# Design review: an antibody Fv against a PadR regulator domain

The surface covered by this antibody Fv consisted of two helical stretches and the loop between them, with a mix of aromatic, aliphatic and charged side chains. It belongs to a transcription regulator PadR C-terminal domain-containing protein from Actinomycetes.

Target sequence: MKPDDLRRHLDEEARFFAEAAARYEEYPKAKDRGEFGDSPQTRSMRIAIEAGVRLYRTLAEWAEWAKTVPPNSSATTDS

Starting design: VH: QVQLQQSDAELVKPGASVKISCKASGYNFEIYETHWAKQKPEQGLEWIGYIFPLFDSIKYNEKFKGKATLTADKSSSTAYMQLNSLTSEDSAVYFCKREDKGHWGQGTTLTVSS VL: DIQMTQSPASLSVSVGETVTITCRASENIDKYLAWYQQKQGKSPQLLVYAASKLADGVPSRFSGSGSGTQYSLKINSLQSEDFGSYYCQHYYDFPYTFGGGTRLEIK

Here is the predicted structure of the unmutated complex.
């Protein structure tokens, strides 16, 4: 993969992950506003979706960091 | 605008299967449970179950296990309920709803007639 | 399964009267109870959730109360648009179940 292609891919990934995190945050926000009540089921779901939100944010942060890694002449570097 | 648009009424023969759709719009379909309910004429409502698309989590009322199959297509924001081995007891109006503050689809009338 | 016993099954009342509909759960549902209104040929609409919280846009003449196994929906100063069917539903544990319904008819 050429350096410009990798950077374009990482920019697309960062945007995708950030948008996904923002979209999934709607459930925690709605639950925290009291829209569902406070059943054991909705508490469990609140926790599970929070994990998903944090995962997507982390992937977005990773993709942003990866864009700052200098290109190599011939090899991909695992980070 | 939160909306749940259900598929049209169905007239089917006993023994057939039918697949009712519930298309969501105006919200993030993936993070809300979509519930299904059955209402026979002059009878009350029965809860069938739900699907939560993010984790493909499905819960059935035991009464409807084997009768109903819930699926979802995240890319089209559409929930589906398939009803199998239809009998006249399955003739009813079927509703989908988003589990929060009561957003309901308009209902799909199923008539099973010999 | 938690059974919901709703009463009365039907009621014939005049505009301006106060109506109370009750639901009894077969076991504690800890205020995880909703009330729905359904007009003829329409889908149900949420009136009350969490036993006592009014849904958005619901007139203040509606109120819910109760705890444990005993719950009530009260309609003060009944209006002509309030006739229809009313259902309670618990959402405490699976399966969720509805009350048998109350048909409210205007005398």
């Amino acid at each position: 993969m050429k350096p410009d292609d990798l950077r374009r891919h990482l920019d697309e990934e960062a945007r995708f992950f950030a948008e996904a995190a923002a979209r999934y945050e709607e459930y925690p926000k709605a639950k925290d506003r009291g829209e569902f009540g406070d059943s054991p089921q909705t508490r469990s779901m609140r926790i599970a979706i929070e994990a998903g939100v944090r995962l997507y944010r982390t992937l977005a942060e990773w993709a942003e960091w990866a864009k700052t890694v200098p290109p190599n002449s011939s090899a991909t570097t695992d980070s | 605008q939160v909306q749940l648009q259900q598929s049209d009424a169905e007239l089917v023969k006993p023994g057939a299967s039918v697949k009712i759709s519930c298309k969501a719009s105006g919200y993030n379909f993936e993070i809300y449970e979509t519930h299904w309910a059955k209402q026979k004429p002059e009878q009350g409502l029965e809860w069938i179950g739900y699907i939560f698309p993010l984790f493909d989590s499905i819960k059935y009322n035991e009464k409807f296990k084997g009768k109903a199959t819930l699926t979802a297509d995240k890319s089209s924001s559409t929930a589906y309920m398939q009803l199998n081995s239809l009998t006249s007891e399955d003739s009813a109006v079927y509703f989908c709803k988003r589990e929060d503050k009561g957003h309901w689809g308009q209902g799909t009338t199923l008539t099973v007639s010999s | 399964d938690i059974q919901m016993t709703q009463s009365p099954a039907s009621l014939s009342v005049s505009v301006g009267e106060t109506v109370t509909i009750t639901c009894r759960a077969s076991e504690n549902i800890d205020k995880y109870l909703a009330w729905y209104q359904q007009k003829q040929g329409k889908s149900p609409q949420l009136l009350v959730y969490a036993a006592s919280k009014l849904a958005d846009g619901v007139p203040s003449r509606f109120s819910g109360s109760g705890s444990g196994t005993q719950y009530s929906l009260k309609i003060n100063s009944l209006q002509s648009e309030d006739f229809g069917s009313y259902y309670c539903q618990h959402y405490y544990d699976f399966p969720y179940t509805f009350g048998g319904g109350t048909r409210l008819e205007i005398k």

Binder residues carry the prefix H: (heavy chain) or L: (light chain), and target residues have none. Numbering is sequential along each chain, not by an antibody scheme. The target loop ran from G34 to S39. The parent sequence means the best design at the time of each mutant. All structures and outcomes here are computed predictions, plausible but untested by experiment.

## 1. L:Y49M

The framework replacement L:Y49M was predicted to bind worse than the starting design and was dropped. It exchanged an aromatic ring for a flexible thioether. Neither design could be placed reliably on the target, so contacts could not explain the result.

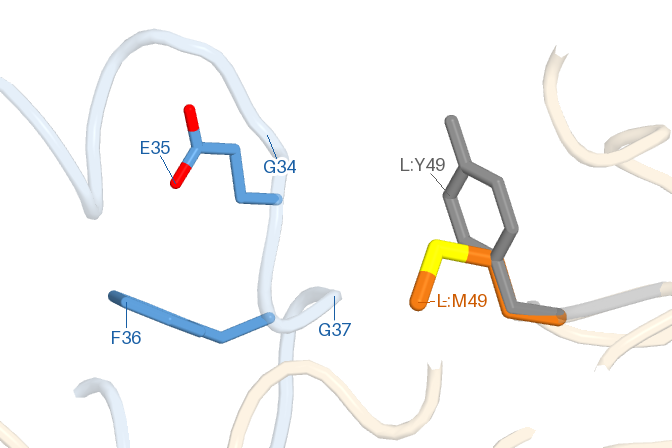
L:Y49M near target G34, E35, F36 and G37, with the old binder laid onto the new pose; the old side chain is gray, the new one orange and the target residues blue. Dashes in these pictures mark polar contacts in a single prediction; the text counts only contacts that most of the models share.

## 2. L:Y91S

L:Y91S, in CDR-L3, gave a predicted gain and became the parent sequence. Where the starting design had no dependable placement, the new serine hydrogen-bonded to the backbone of target D38. A small hydroxyl side chain probably let the target loop approach more closely than tyrosine allowed.

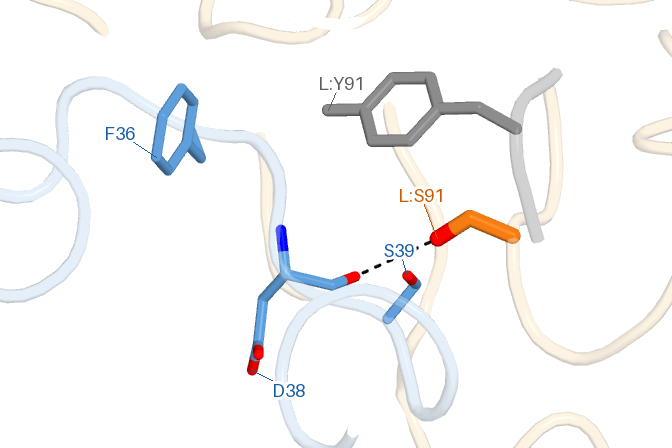
L:Y91S with target F36, D38 and S39.

## 3. H:E99G/H:K101Q/L:Y92D

With H:E99G/H:K101Q/L:Y92D, the modelled interface improved, and all three replacements were carried forward. In CDR-H3, H:E99 had rested against target F36, which the glycine only grazed. H:K101 had contacted G34 and E35 and hydrogen-bonded to the G34 backbone. H:Q101 instead lay against G37, bonded to the D38 backbone and paired its own backbone with that of F36. In CDR-L3, L:Y92 had brushed P40 and Q41, and the aspartate brushed only P40.

Elsewhere, H:D100 gained a main-chain hydrogen bond with F36, H:R98 a salt bridge with E35 and H:Y50 a hydrogen bond to Q41, while L:Y32 lost its bond to R43. Closer backbone pairing plausibly drove the gain, but no single replacement could be credited.

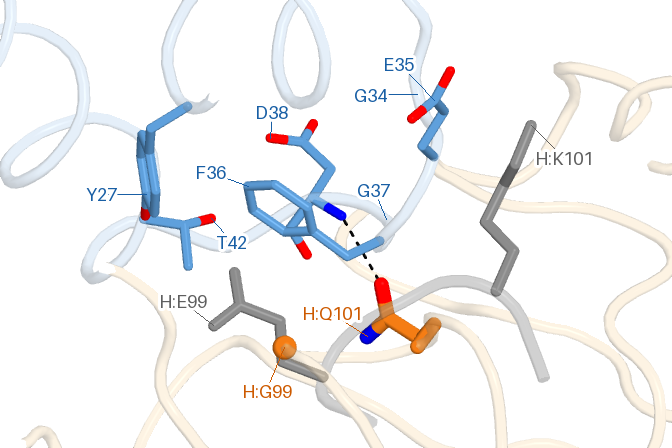
H:K101Q and H:E99G with target Y27, G34 through D38, and T42.

## 4. H:G99S

The predicted effect of H:G99S was negative, so the glycine stayed. Serine made fuller contact with target F36, and H:F52 reached I49. However, H:D100 and H:Q101 lost their backbone pairing with F36, and H:D100 lost a hydrogen bond to S39. Even a small side chain here seemed to disturb the fit of CDR-H3 along the loop.

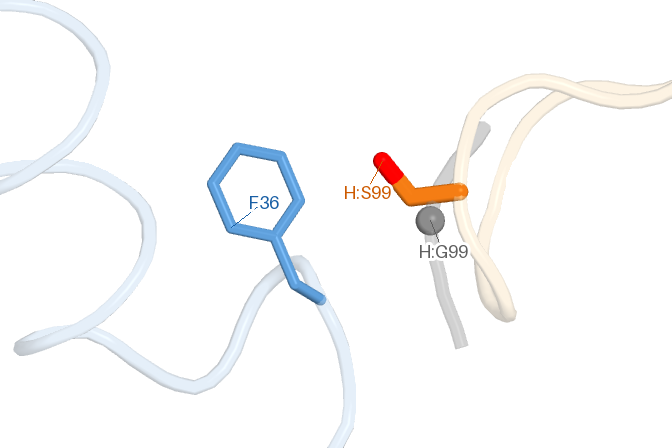
H:G99S beside target F36.

## 5. H:E33Q

H:E33Q, in CDR-H1, left predicted binding about the same and was not adopted. The glutamate had hydrogen-bonded to target Q41, whereas the neutral amide only skimmed Y27 and T42. Q41 also lost its bond from H:Y50 but gained one from L:Y96, which may have compensated.

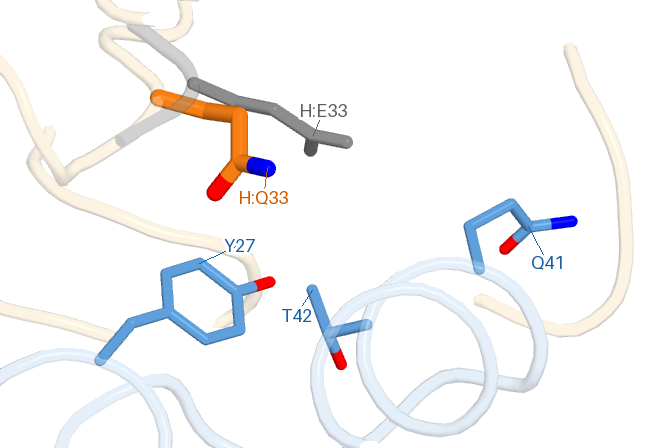
H:E33Q with target Y27, Q41 and T42.

## 6. H:Y27T

The CDR-H1 replacement H:Y27T was expected neither to help nor to hurt, and the parent sequence stood. Neither side chain touched the target consistently. H:N28 gained a hydrogen bond to the backbone of target R23 while the salt bridge between H:R98 and E35 disappeared, possibly an even trade.

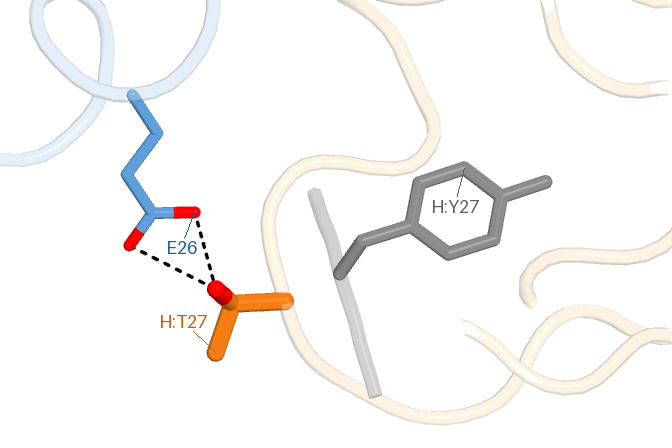
H:Y27T near target E26.

## 7. H:F55D

H:F55D, in CDR-H2, brought a predicted loss and was discarded. The phenylalanine had leaned on target M45, but the aspartate found no lasting partner, consistent with a short, charged group being ill suited to a hydrophobic patch. The backbone bond between H:D100 and F36 also went, as did the contact of L:F94 with Q41.

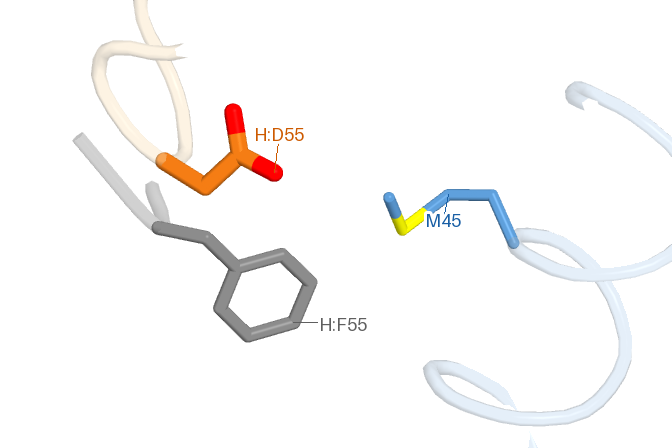
H:F55D beside target M45.

## 8. H:G102R

With H:G102R, in CDR-H3, the modelled interface deteriorated, and the glycine was kept. It had lightly touched target E35 and F36, whereas the arginine made no stable contact. H:R98 lost its salt bridge with E35, and H:D100 lost its backbone bond with F36 while gaining packing against it. Q41 switched hydrogen-bond partners from H:Y50 to L:Y96. The long cation may have unsettled its neighbours without contributing anything itself.

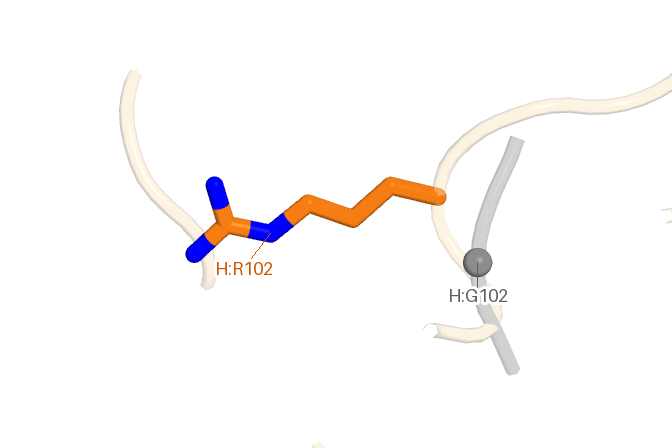
H:G102R with the old binder laid onto the new pose and no target residue close enough to be drawn.

## 9. H:Y32F

H:Y32F, in CDR-H1, produced a large predicted gain and entered the parent sequence. The tyrosine had contacted target A30 and F36; phenylalanine kept those partners and added E26 and Y27. Around it, H:N28 settled against E26 and hydrogen-bonded to it through its own backbone, and H:E33 bonded to target Y27, although H:Y50 lost its bond to Q41. Removing the hydroxyl, which is costly to bury without a partner, probably let the ring sit deeper and drew CDR-H1 against the helix.

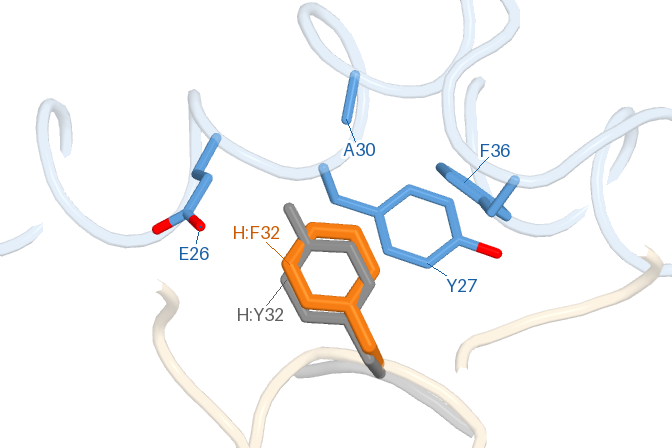
H:Y32F with target E26, Y27, A30 and F36.

## 10. L:Y49F

The predicted effect of L:Y49F was neutral, so the tyrosine remained. Both rings lay against target G34 and G37, suggesting that this hydroxyl mattered little. L:Y96 lost its hydrogen bond to S39 at no evident cost.

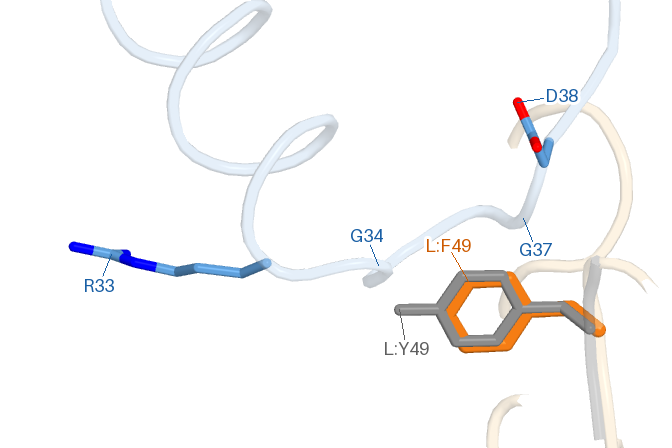
L:Y49F with target R33, G34, G37 and D38.

## 11. L:S91Y

The reversion L:S91Y was predicted to bind far worse, and the serine was retained. Tyrosine still touched target S39 but gave up the hydrogen bond to the D38 backbone. H:D100 lost its packing with D38 and its bond to the S39 backbone, and H:E33 lost its bond to Q41; H:F55 gained contact with A48. As in mutant 2, the likely reading was that a bulky ring here crowded the target loop.

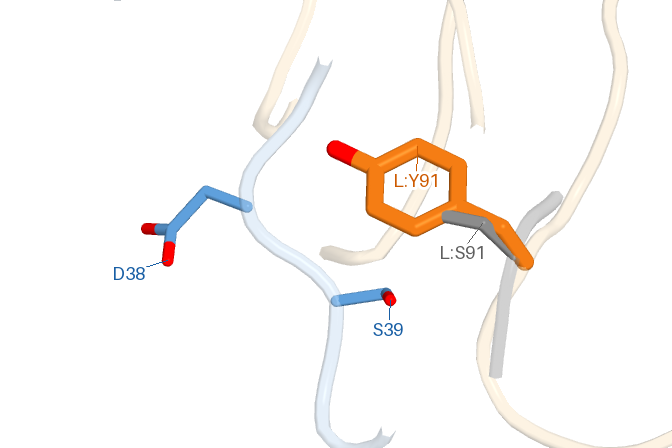
L:S91Y with target D38 and S39.

## 12. H:I31F

H:I31F, in CDR-H1, made no clear difference to predicted binding and was set aside. Isoleucine had contacted target Y24 and E26, while phenylalanine covered R23 and Y24. H:L54 lost its packing with I49, and H:D100 its packing with G37 and D38. The position appeared to tolerate a larger hydrophobic group without profiting from it.

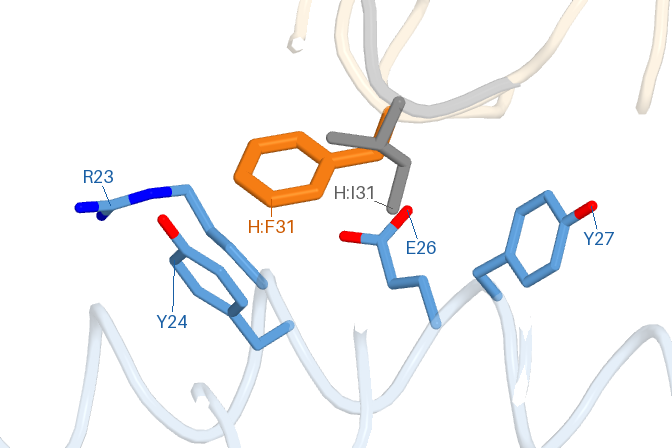
H:I31F with target R23, Y24, E26 and Y27.

## 13. H:F52I

The CDR-H2 mutant H:F52I was predicted to bind about as well as the parent sequence, which was kept. The ring had pressed against target Y27 and M45, whereas isoleucine only grazed Q41 and M45. H:E33 gained packing with Q41, but H:N28 lost packing and a hydrogen bond with E26, and H:L54 drew away from I49. These thinner contacts did not explain the unchanged outcome.

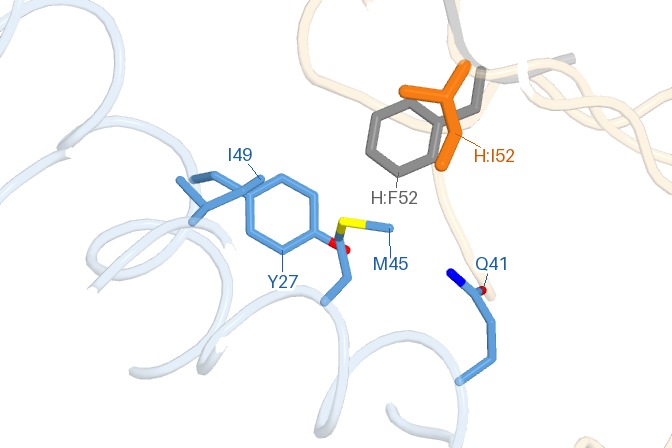
H:F52I with target Y27, Q41, M45 and I49.

## 14. L:Y49W

L:Y49W gave neither a predicted gain nor a loss and was not carried forward. Tryptophan kept the tyrosine's contacts with target G34 and G37 and extended to D38. Glycines leave the backbone exposed, and each aromatic ring tried here seemed to cover it adequately.

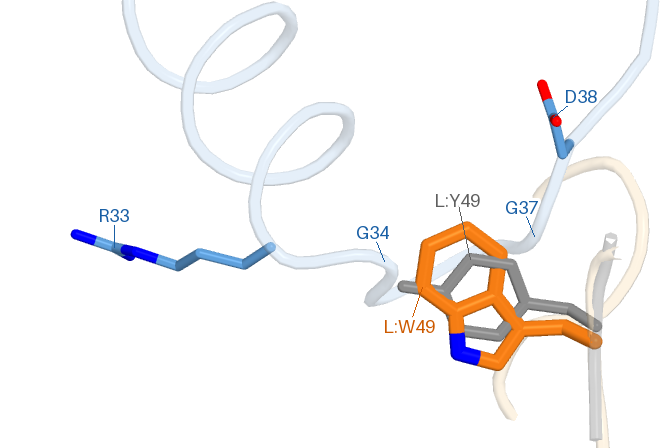
L:Y49W with target R33, G34, G37 and D38.

## 15. H:I31M/H:R98V/H:G102F

H:I31M/H:R98V/H:G102F was expected to hurt severely and was rejected. H:M31 kept the contact with target Y24 but not with E26. H:V98 traded the E35 salt bridge for contact with F36, and H:F102 also pressed on F36, which the glycine had merely brushed.

H:Q101 lost its backbone pairing with F36, and H:L54 its packing with I49. Q41 lost its hydrogen bond from H:E33 but gained bonds from L:Y96 and the L:D92 backbone. Hydrophobic bulk around F36 may have displaced polar interactions, though the three replacements could not be judged separately.

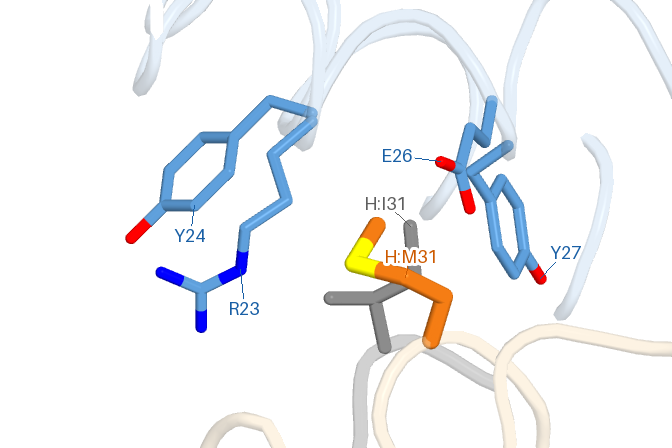
H:I31M with target R23, Y24, E26 and Y27.

## The resulting design and the target's preferences

The best design was mutant 9, which combined H:Y32F/H:E99G/H:K101Q with L:Y91S/L:Y92D and was predicted to bind far better than the start.

Final sequence: VH: QVQLQQSDAELVKPGASVKISCKASGYNFEIFETHWAKQKPEQGLEWIGYIFPLFDSIKYNEKFKGKATLTADKSSSTAYMQLNSLTSEDSAVYFCKRGDQGHWGQGTTLTVSS VL: DIQMTQSPASLSVSVGETVTITCRASENIDKYLAWYQQKQGKSPQLLVYAASKLADGVPSRFSGSGSGTQYSLKINSLQSEDFGSYYCQHSDDFPYTFGGGTRLEIK

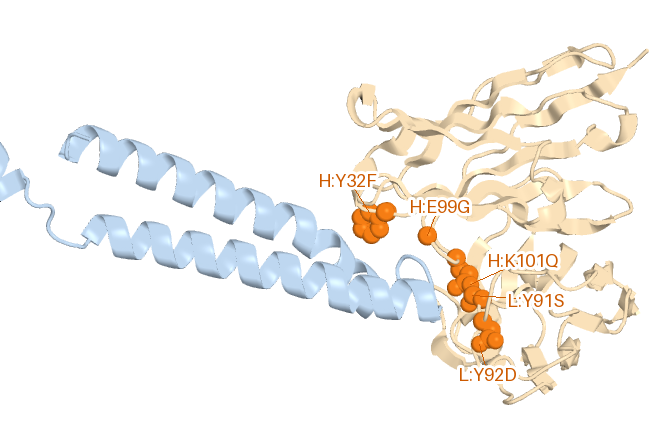
The whole final complex, with the target pale blue, the binder pale orange and the side chains that differ from the start as orange spheres.

The predictions favored a binder that gripped the backbone of the target loop. H:D100 and H:Q101 paired with the main chain of F36, H:D100 also bonded to S39 and T42, and H:Q101 and the small, polar L:S91 bonded to the D38 backbone. Glycine was preferred at H:99 and H:102 over the alternatives tried. H:R98 supplied a positive partner for E35, although mutant 6 lost that bridge without a net penalty. Aromatic residues lined this region: L:Y49 over the target glycines, L:Y32 along D38 to P40 and R43, and H:Y50 and L:F94 at Q41.

On the helices, the predictions favored a hydroxyl-free ring at H:32, flanked by hydrogen bonds from H:N28 and H:E33. They also favored hydrophobic cover for target Y24, Y27, M45 and I49, provided by H:I31, H:F52, H:L54 and H:F55. There was latitude for another hydrophobic residue at H:31 or H:52, another aromatic at L:49, and glutamine at H:33.

They disfavored tyrosine at L:91, aspartate at H:55 and, on evidence from unreliably placed designs, methionine at L:49. They also argued against enlarging the CDR-H3 glycines: every mutant that broke backbone pairing with target F36 was predicted to bind worse.